The binder covers a patch of molybdenum cofactor guanylyltransferase from Hyphobacterium sp. where a short strand lies among loops and helices. This surface offers hydrophobic side chains, several prolines, a few charges, and backbone groups open to hydrogen bonding.

Target sequence: MTRVADTRPVAGVVLAGGQSRRMGSDKAQLTFDGRRLLDIATDLLHDAGCGAVFISGRDGLPNAIPDSKNRRGPAHAILDCLNALEDRFEGVLFLPVDMPLLRAADLSSLLNAEPGTGCAWAGHPLPVFIPRGLPVPGREHIHSVKSLLAALPIRWLPLESTQSGRFANLNTQADVTAARNLR

The starting design, a minibinder of 66 residues: MRFGVDFENPEDRRQFEYYYRIALDLLEYRLRVDPGMTAAEYRRALRAYEEQAVAEFRHWRRRRRR

Predicted starting complex, target first:
Amino acid sequence: MTRVADTRPVAGVVLAGGQSRRMGSDKAQLTFDGRRLLDIATDLLHDAGCGAVFISGRDGLPNAIPDSKNRRGPAHAILDCLNALEDRFEGVLFLPVDMPLLRAADLSSLLNAEPGTGCAWAGHPLPVFIPRGLPVPGREHIHSVKSLLAALPIRWLPLESTQSGRFANLNTQADVTAARNLR
Amino acid sequence: MRFGVDFENPEDRRQFEYYYRIALDLLEYRLRVDPGMTAAEYRRALRAYEEQAVAEFRHWRRRRRR
Repeated sequence: MTRVADTRPVAGVVLAGGQSRRMGSDKAQLTFDGRRLLDIATDLLHDAGCGAVFISGRDGLPNAIPDSKNRRGPAHAILDCLNALEDRFEGVLFLPVDMPLLRAADLSSLLNAEPGTGCAWAGHPLPVFIPRGLPVPGREHIHSVKSLLAALPIRWLPLESTQSGRFANLNTQADVTAARNLR
Repeated sequence: MRFGVDFENPEDRRQFEYYYRIALDLLEYRLRVDPGMTAAEYRRALRAYEEQAVAEFRHWRRRRRR
């Protein structure tokens, strides 16, 4: 079967910014089974069907999307990435670096939304898929990921009972070690 | 082969060119958000985005039959 290479793929973005880098703890450098959380997230986005994967919040890496100087938190990181990527991709799937327990199906399910509609799991504003061309509100009106998504056409998928633990945010090496025992 | 890409294979060439155009777009975006970027920083960013284009191309190719 011939892949149509000029069809726009979905981009994946690992959200890896925030205060942890400057405060002596860096979640992206935590390891799980000998793999950095950043690498786990990158592979997960590729496995979910993203045609290219980028990183927000790690300026200097080969696949980094630069932060704007007026960036304020993950919602503004999302806006910056949409601005940088929208022309080349059908949409962007955003994954926080600190959710290593998610599976590819938890992400690929978000890519099956109706045209023109983003997709997230009920109760979890991240991970989220945002398709190309949505009328994104101005930065001055957006203060959280939840408020950003409230301004967009988002389908909220019903959370399966077996999924809920996979959305755990892991913040320390101890958290990661404890989570290994649950996998 | 330049970048490790066989440019005589039209599918590979087209796909790598797509990733390379993304790299150039990101470089232009970086200039917009940091207009004071030095020439050394620009060259470093270009090399990094080129490495990314190669990496994404190699990932794409591994998933497909030749």

All structures and binding effects here come from computation, and none has been measured in a laboratory.

The binder touches the target with two helices. Helix 1 supplies the contacts from Y18 to V33, and helix 2 those from A48 to H59. Target residues are always marked as such, and all others belong to the binder. Each round makes its swaps in the incumbent, the best design so far.

## Round 1: Y18F and L27F

Do Y18F and L27F weaken binding? Yes, they are predicted to, so the starting design remains the incumbent.

Y18 rests against target P9 and hydrogen-bonds to the backbone of target R88. Phenylalanine, lacking the hydroxyl, gives up that bond and touches target P9 and F89. Position 27 has no lasting contact with either side chain. Elsewhere, R63 gains a hydrogen bond to the backbone of target H46, but Y29 leaves target N83 and R30 loses its salt bridge to target D59. The lost contacts may outweigh the new ones, though neither swap can be singled out.

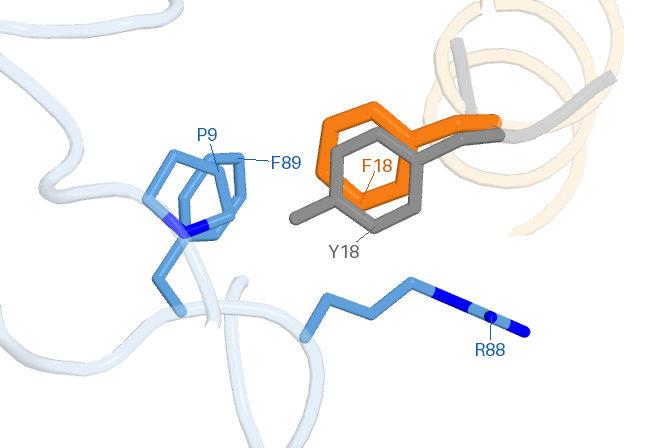
Y18F beside target P9, R88 and F89, with the old side chain in gray, the new one in orange and the target's residues in blue. Here and below, any dashes link polar atoms that lie close in one sampled model; the text follows the consensus of the predictions, so the two can differ.

## Round 2: R21Q and D25E

Does the variant with R21Q and D25E bind more tightly than the incumbent? No, predicted binding is weaker, and both swaps are dropped.

Both positions face target R88. Glutamine at 21 keeps that contact while removing a like charge, and glutamate at 25 keeps the salt bridge and adds packing. These changes look harmless or helpful, so the contacts do not explain the loss.

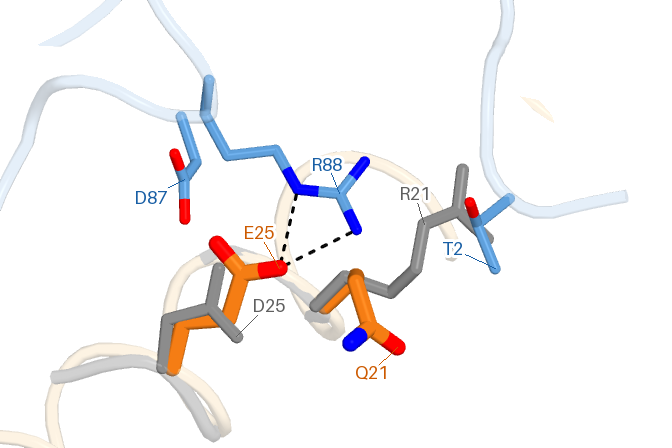
R21Q and D25E with target T2, D87 and R88.

## Round 3: I22V and Y29H

Would I22V and Y29H hurt how the binder sticks to the target? No, they are actually predicted to help, and this variant becomes the incumbent.

Valine is one carbon smaller than isoleucine but still reaches target F54, R88 and F89. Farther along helix 1, Y29 lies against target P66, N83 and A84. Histidine lets go of the asparagine, keeps the other two, and hydrogen-bonds to the backbone of target P66. A compact ring with a well-placed nitrogen plausibly suits this loop, although the trim at 22 may contribute too.

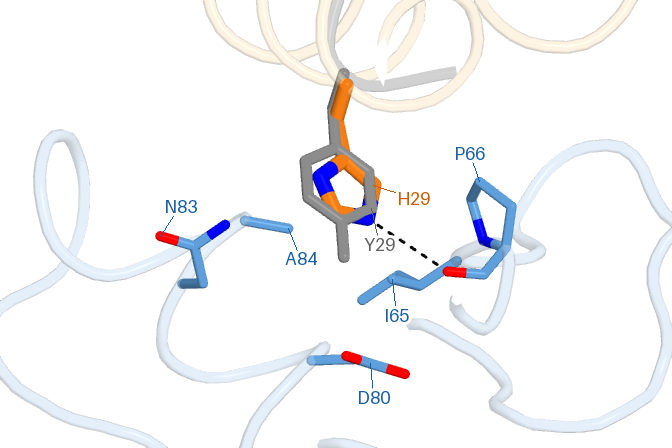
Y29H among target I65, P66, D80, N83 and A84.

## Round 4: V22Y and Q52L

What consequence do V22Y and Q52L have for binding? It becomes far weaker in the prediction, and the incumbent stays.

The variant cannot be placed reliably on the target, so its contacts are unknown. Tyrosine may be too bulky for the space V22 fills among target F54, R88 and F89. On helix 2, leucine's side chain cannot replace the hydrogen bond from Q52 to the backbone of target V53. Either change could be responsible.

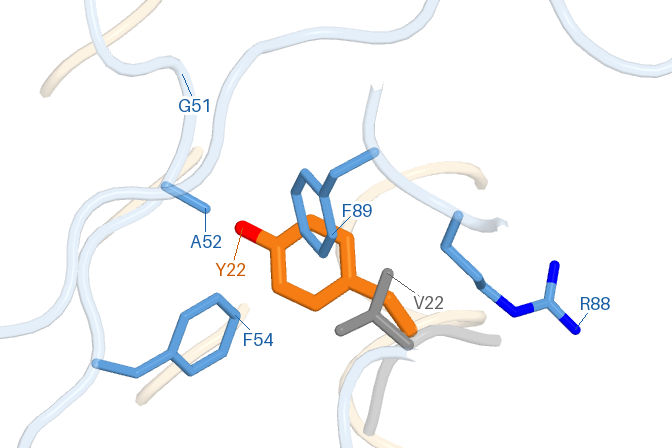
V22Y with target G51, A52, F54, R88 and F89.

## Round 5: Q15E and V22F

Do Q15E and V22F loosen the binder's hold? Yes, the computed loss is large, and neither is kept.

Again no dependable binding geometry emerges. Q15, on helix 1, has no stable contact in the incumbent, whereas V22 sits within the interface. A second setback with an aromatic ring at 22 suggests crowding, though the added charge at 15 could also matter.

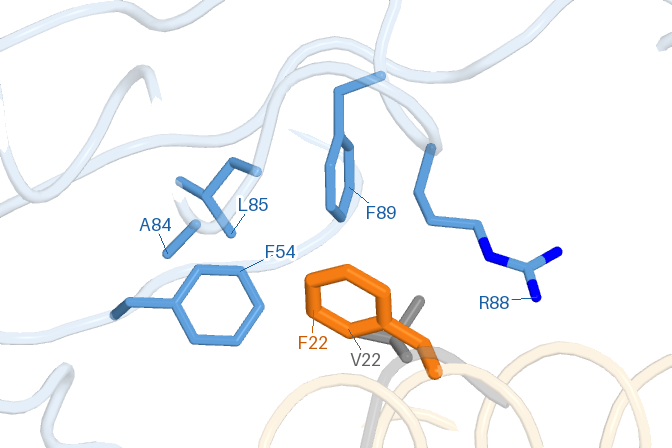
V22F with target F54, A84, L85, R88 and F89.

## Round 6: Q15E and R21W

With Q15E and R21W, does the binder grip more tightly than the incumbent? No, modelled binding is weaker, so the pair is set aside.

Position 15 still finds no steady partner. Tryptophan at 21 removes the like charge near target R88, stays against that residue and also reaches target M1. As in round 2, relieving the apparent repulsion brings no net gain, and the contacts give no clear reason for the decline.

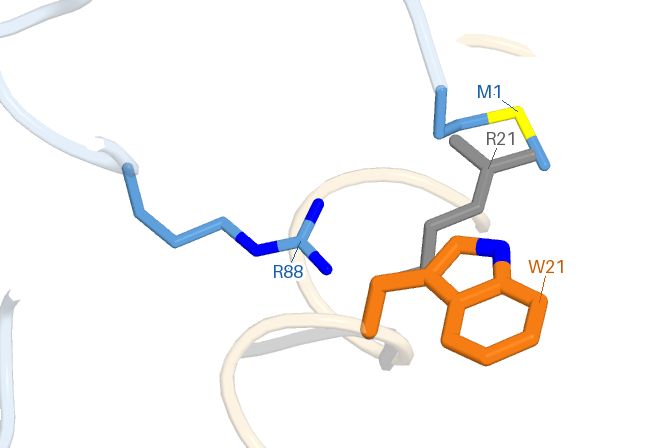
R21W beside target M1 and R88.

## Round 7: A48V and H59S

Would A48V and H59S harm the binder's attachment? Yes, they are predicted to harm it badly, and the incumbent stands.

Valine at 48 meets target P62 just as alanine does, while serine at 59 only grazes target H46, against which H59 packs. V33 gains contact with target D67, but Y49 and Q52 lose their hydrogen bonds to the backbone of target A64 and V53, respectively. The branched valine may prop helix 2 away from the surface, or the short serine may leave it less well supported.

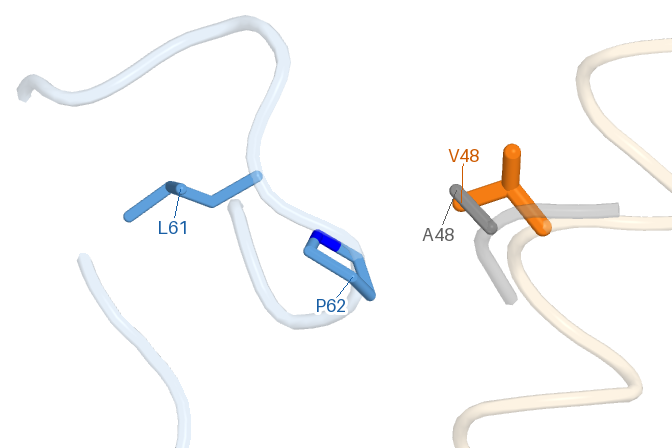
A48V next to target L61 and P62.

## Round 8: Y18W and R30F

What do Y18W and R30F do to binding? Predicted binding is about the same, so the incumbent is retained.

Tryptophan at 18 trades the hydrogen bond to the backbone of target R88 for broader packing across target P9, R88 and F89. Phenylalanine at 30 leans on target P66, as the incumbent's arginine does. Both sites may tolerate these rings, or a gain at one may cancel a loss at the other.

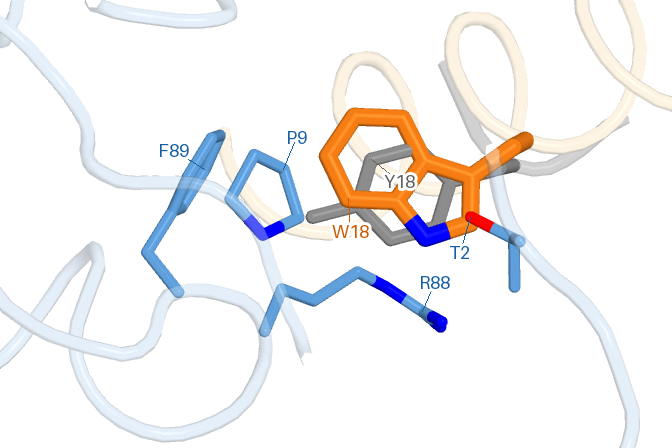
Y18W with target T2, P9, R88 and F89.

## Round 9: L26V and E56M

Do L26V and E56M weaken binding? Yes, by a wide margin in the prediction, and both are discarded.

E56, on helix 2, hydrogen-bonds to target H46 and the backbone of target V53. Methionine makes neither bond and instead lies against target P9, G51, A52 and F89. Valine at 26 keeps leucine's contact with target F54 and adds target L85. The whole binder shifts: among other changes, Y18 leaves target P9, Y19 loses its bond to the backbone of target G51, and R30 bonds to the backbone of target L61 and P62. Glutamate's polar bonds may therefore help hold the binder in register.

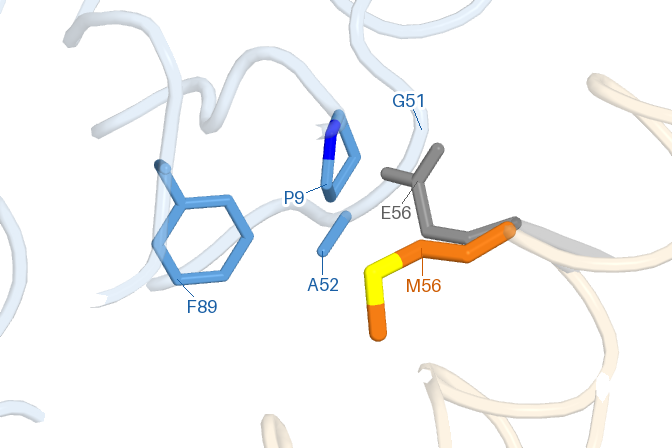
E56M near target P9, G51, A52 and F89, with the old binder laid onto the new pose.

## Round 10: Q15M and R21H

Does the variant carrying Q15M and R21H bind more tightly than the incumbent? No, computed binding is essentially unchanged, and the swaps are not adopted.

Methionine at 15, like glutamine, makes no consistent contact. Histidine at 21 still touches target R88 and, being mostly neutral, avoids the like charge. This again suggests that the neighboring arginines cost little.

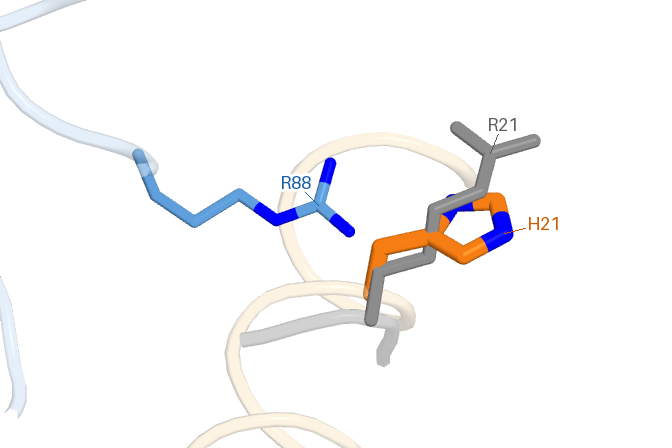
R21H beside target R88.

## Round 11: H29S and H59Q

Would H29S and H59Q hurt how the binder sticks? Yes, they are expected to hurt a great deal, so both histidines stay.

Serine at 29 still touches target P66 but loses the hydrogen bond to its backbone and the contact with target A84. Glutamine at 59 remains against target H46, and Y18 picks up target F89. The visible losses are at 29, where serine is probably too short, although a cost at 59 cannot be excluded.

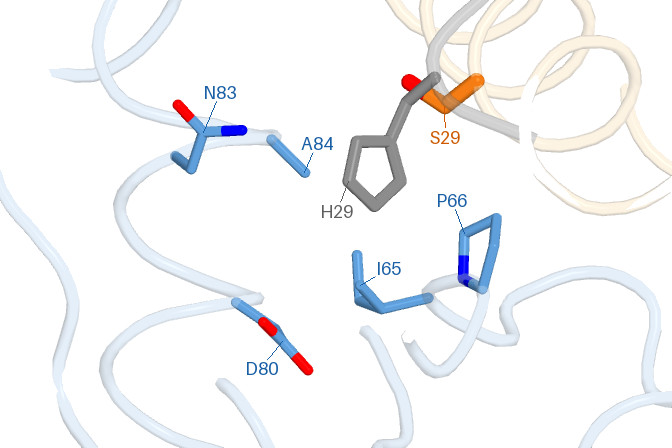
H29S among target I65, P66, D80, N83 and A84.

## Round 12: Q15E and E56A

How do Q15E and E56A affect binding? It is predicted to become much weaker, and the incumbent carries on.

Alanine at 56 only brushes target G51 and A52, and the hydrogen bonds to target H46 and V53 are gone. Position 15 has no firm contact before or after. Since Q15E accompanies a smaller loss in round 6, the missing glutamate at 56 is the likelier cause.

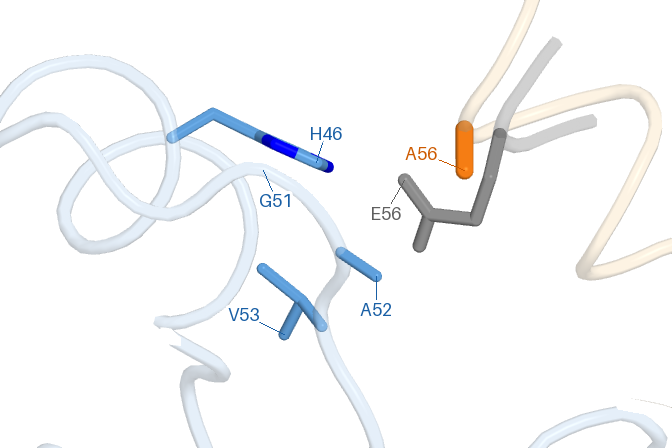
E56A with target H46, G51, A52 and V53.

## Round 13: L26F and H59E

Do L26F and H59E weaken the interaction? Yes, severely according to the prediction, and neither goes forward.

The binder's placement is too uncertain for new contacts to be read. In the incumbent, L26 meets target F54 and H59 meets target H46. A rigid phenyl ring may not fit the first site, and a carboxylate may be a poor substitute for histidine's ring at the second.

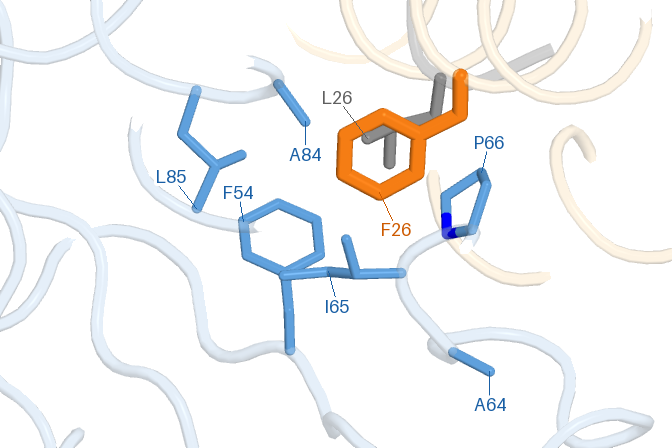
L26F with target F54, A64, I65, P66, A84 and L85.

## Round 14: D25S and E56L

Do D25S and E56L give tighter binding than the incumbent's? No, modelled binding is far weaker, and the variant is dropped.

There is no trustworthy bound structure to inspect. Serine cannot form D25's salt bridge to target R88, and leucine's side chain cannot make E56's hydrogen bonds. Removing polar anchors from both helices at once could account for the result.

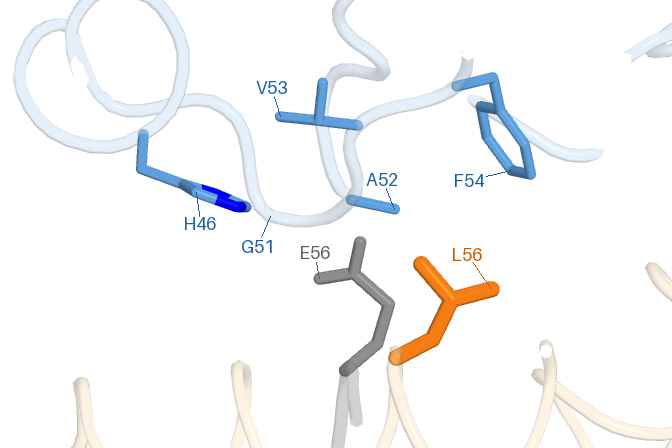
E56L with target H46, G51, A52, V53 and F54.

## Round 15: Y18F and Q52H

Would Y18F and Q52H hurt the binder's hold on the target? No, they are predicted to strengthen it, and the variant becomes the incumbent.

Histidine at 52 preserves glutamine's hydrogen bond to the backbone of target V53 and its contact with target N63, while the ring adds packing against target F54 and P62. F18 gives up tyrosine's hydrogen bond but lies against target P9, R88 and F89. Y18F is also part of the losing pair in round 1, which hints that Q52H drives the gain, but the partner swap and the background both differ.

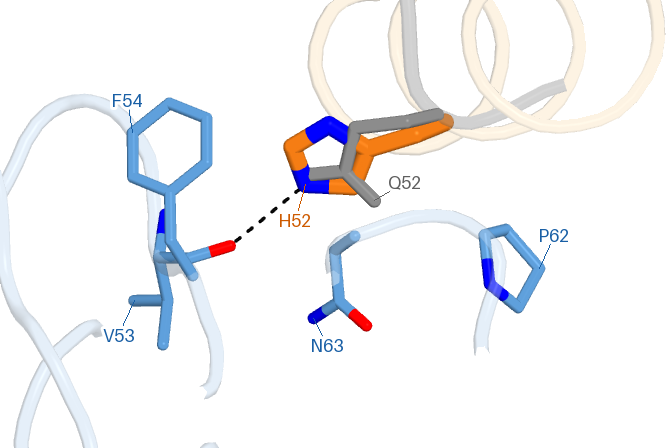
Q52H among target V53, F54, P62 and N63.

## The final design

The best design carries I22V and Y29H from round 3, and Y18F and Q52H from round 15. It is predicted to bind far better than the start, with a confidently modelled interface.

Final sequence: MRFGVDFENPEDRRQFEFYYRVALDLLEHRLRVDPGMTAAEYRRALRAYEEHAVAEFRHWRRRRRR

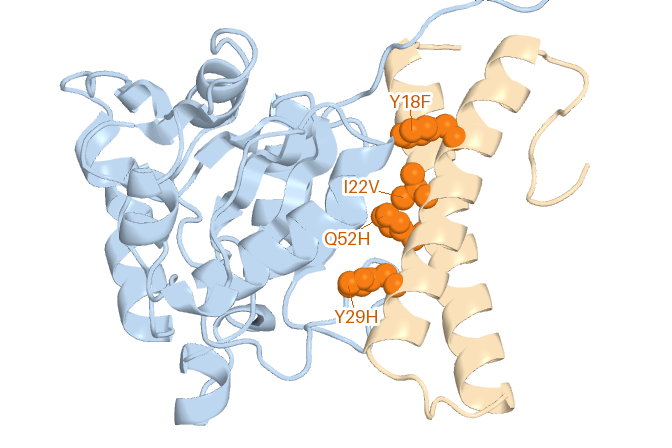
The whole final complex, with the target in pale blue, the binder in pale orange and the side chains that differ from the start as orange spheres.

## What this target wants

Because the swaps come in pairs, preferences at single positions are inferences. On helix 1, the predictions favor an aromatic ring at 18 against target P9, and modest aliphatic side chains, V22 and L26, against target F54. They also favor aspartate at 25 opposite target R88, and histidine at 29 bonded to the backbone of target P66.

On helix 2, they favor a small alanine at 48, a histidine at 52 that both packs and hydrogen-bonds, and histidine at 59 against target H46. Glutamate at 56, linking target H46 and the backbone of target V53, looks especially valuable. Y19 and Y49 supply further bonds to the target's backbone, though no alternatives to them are tested.

The predictions argue against aromatic rings at 22 or 26, serine at 29, nonpolar side chains at 56, and serine, glutamine or glutamate at 59. Changing position 15 or removing the charge at 21 shows no benefit. Overall, they favor side chains that fit closely while keeping the hydrogen bonds to the target's strand and neighboring loops.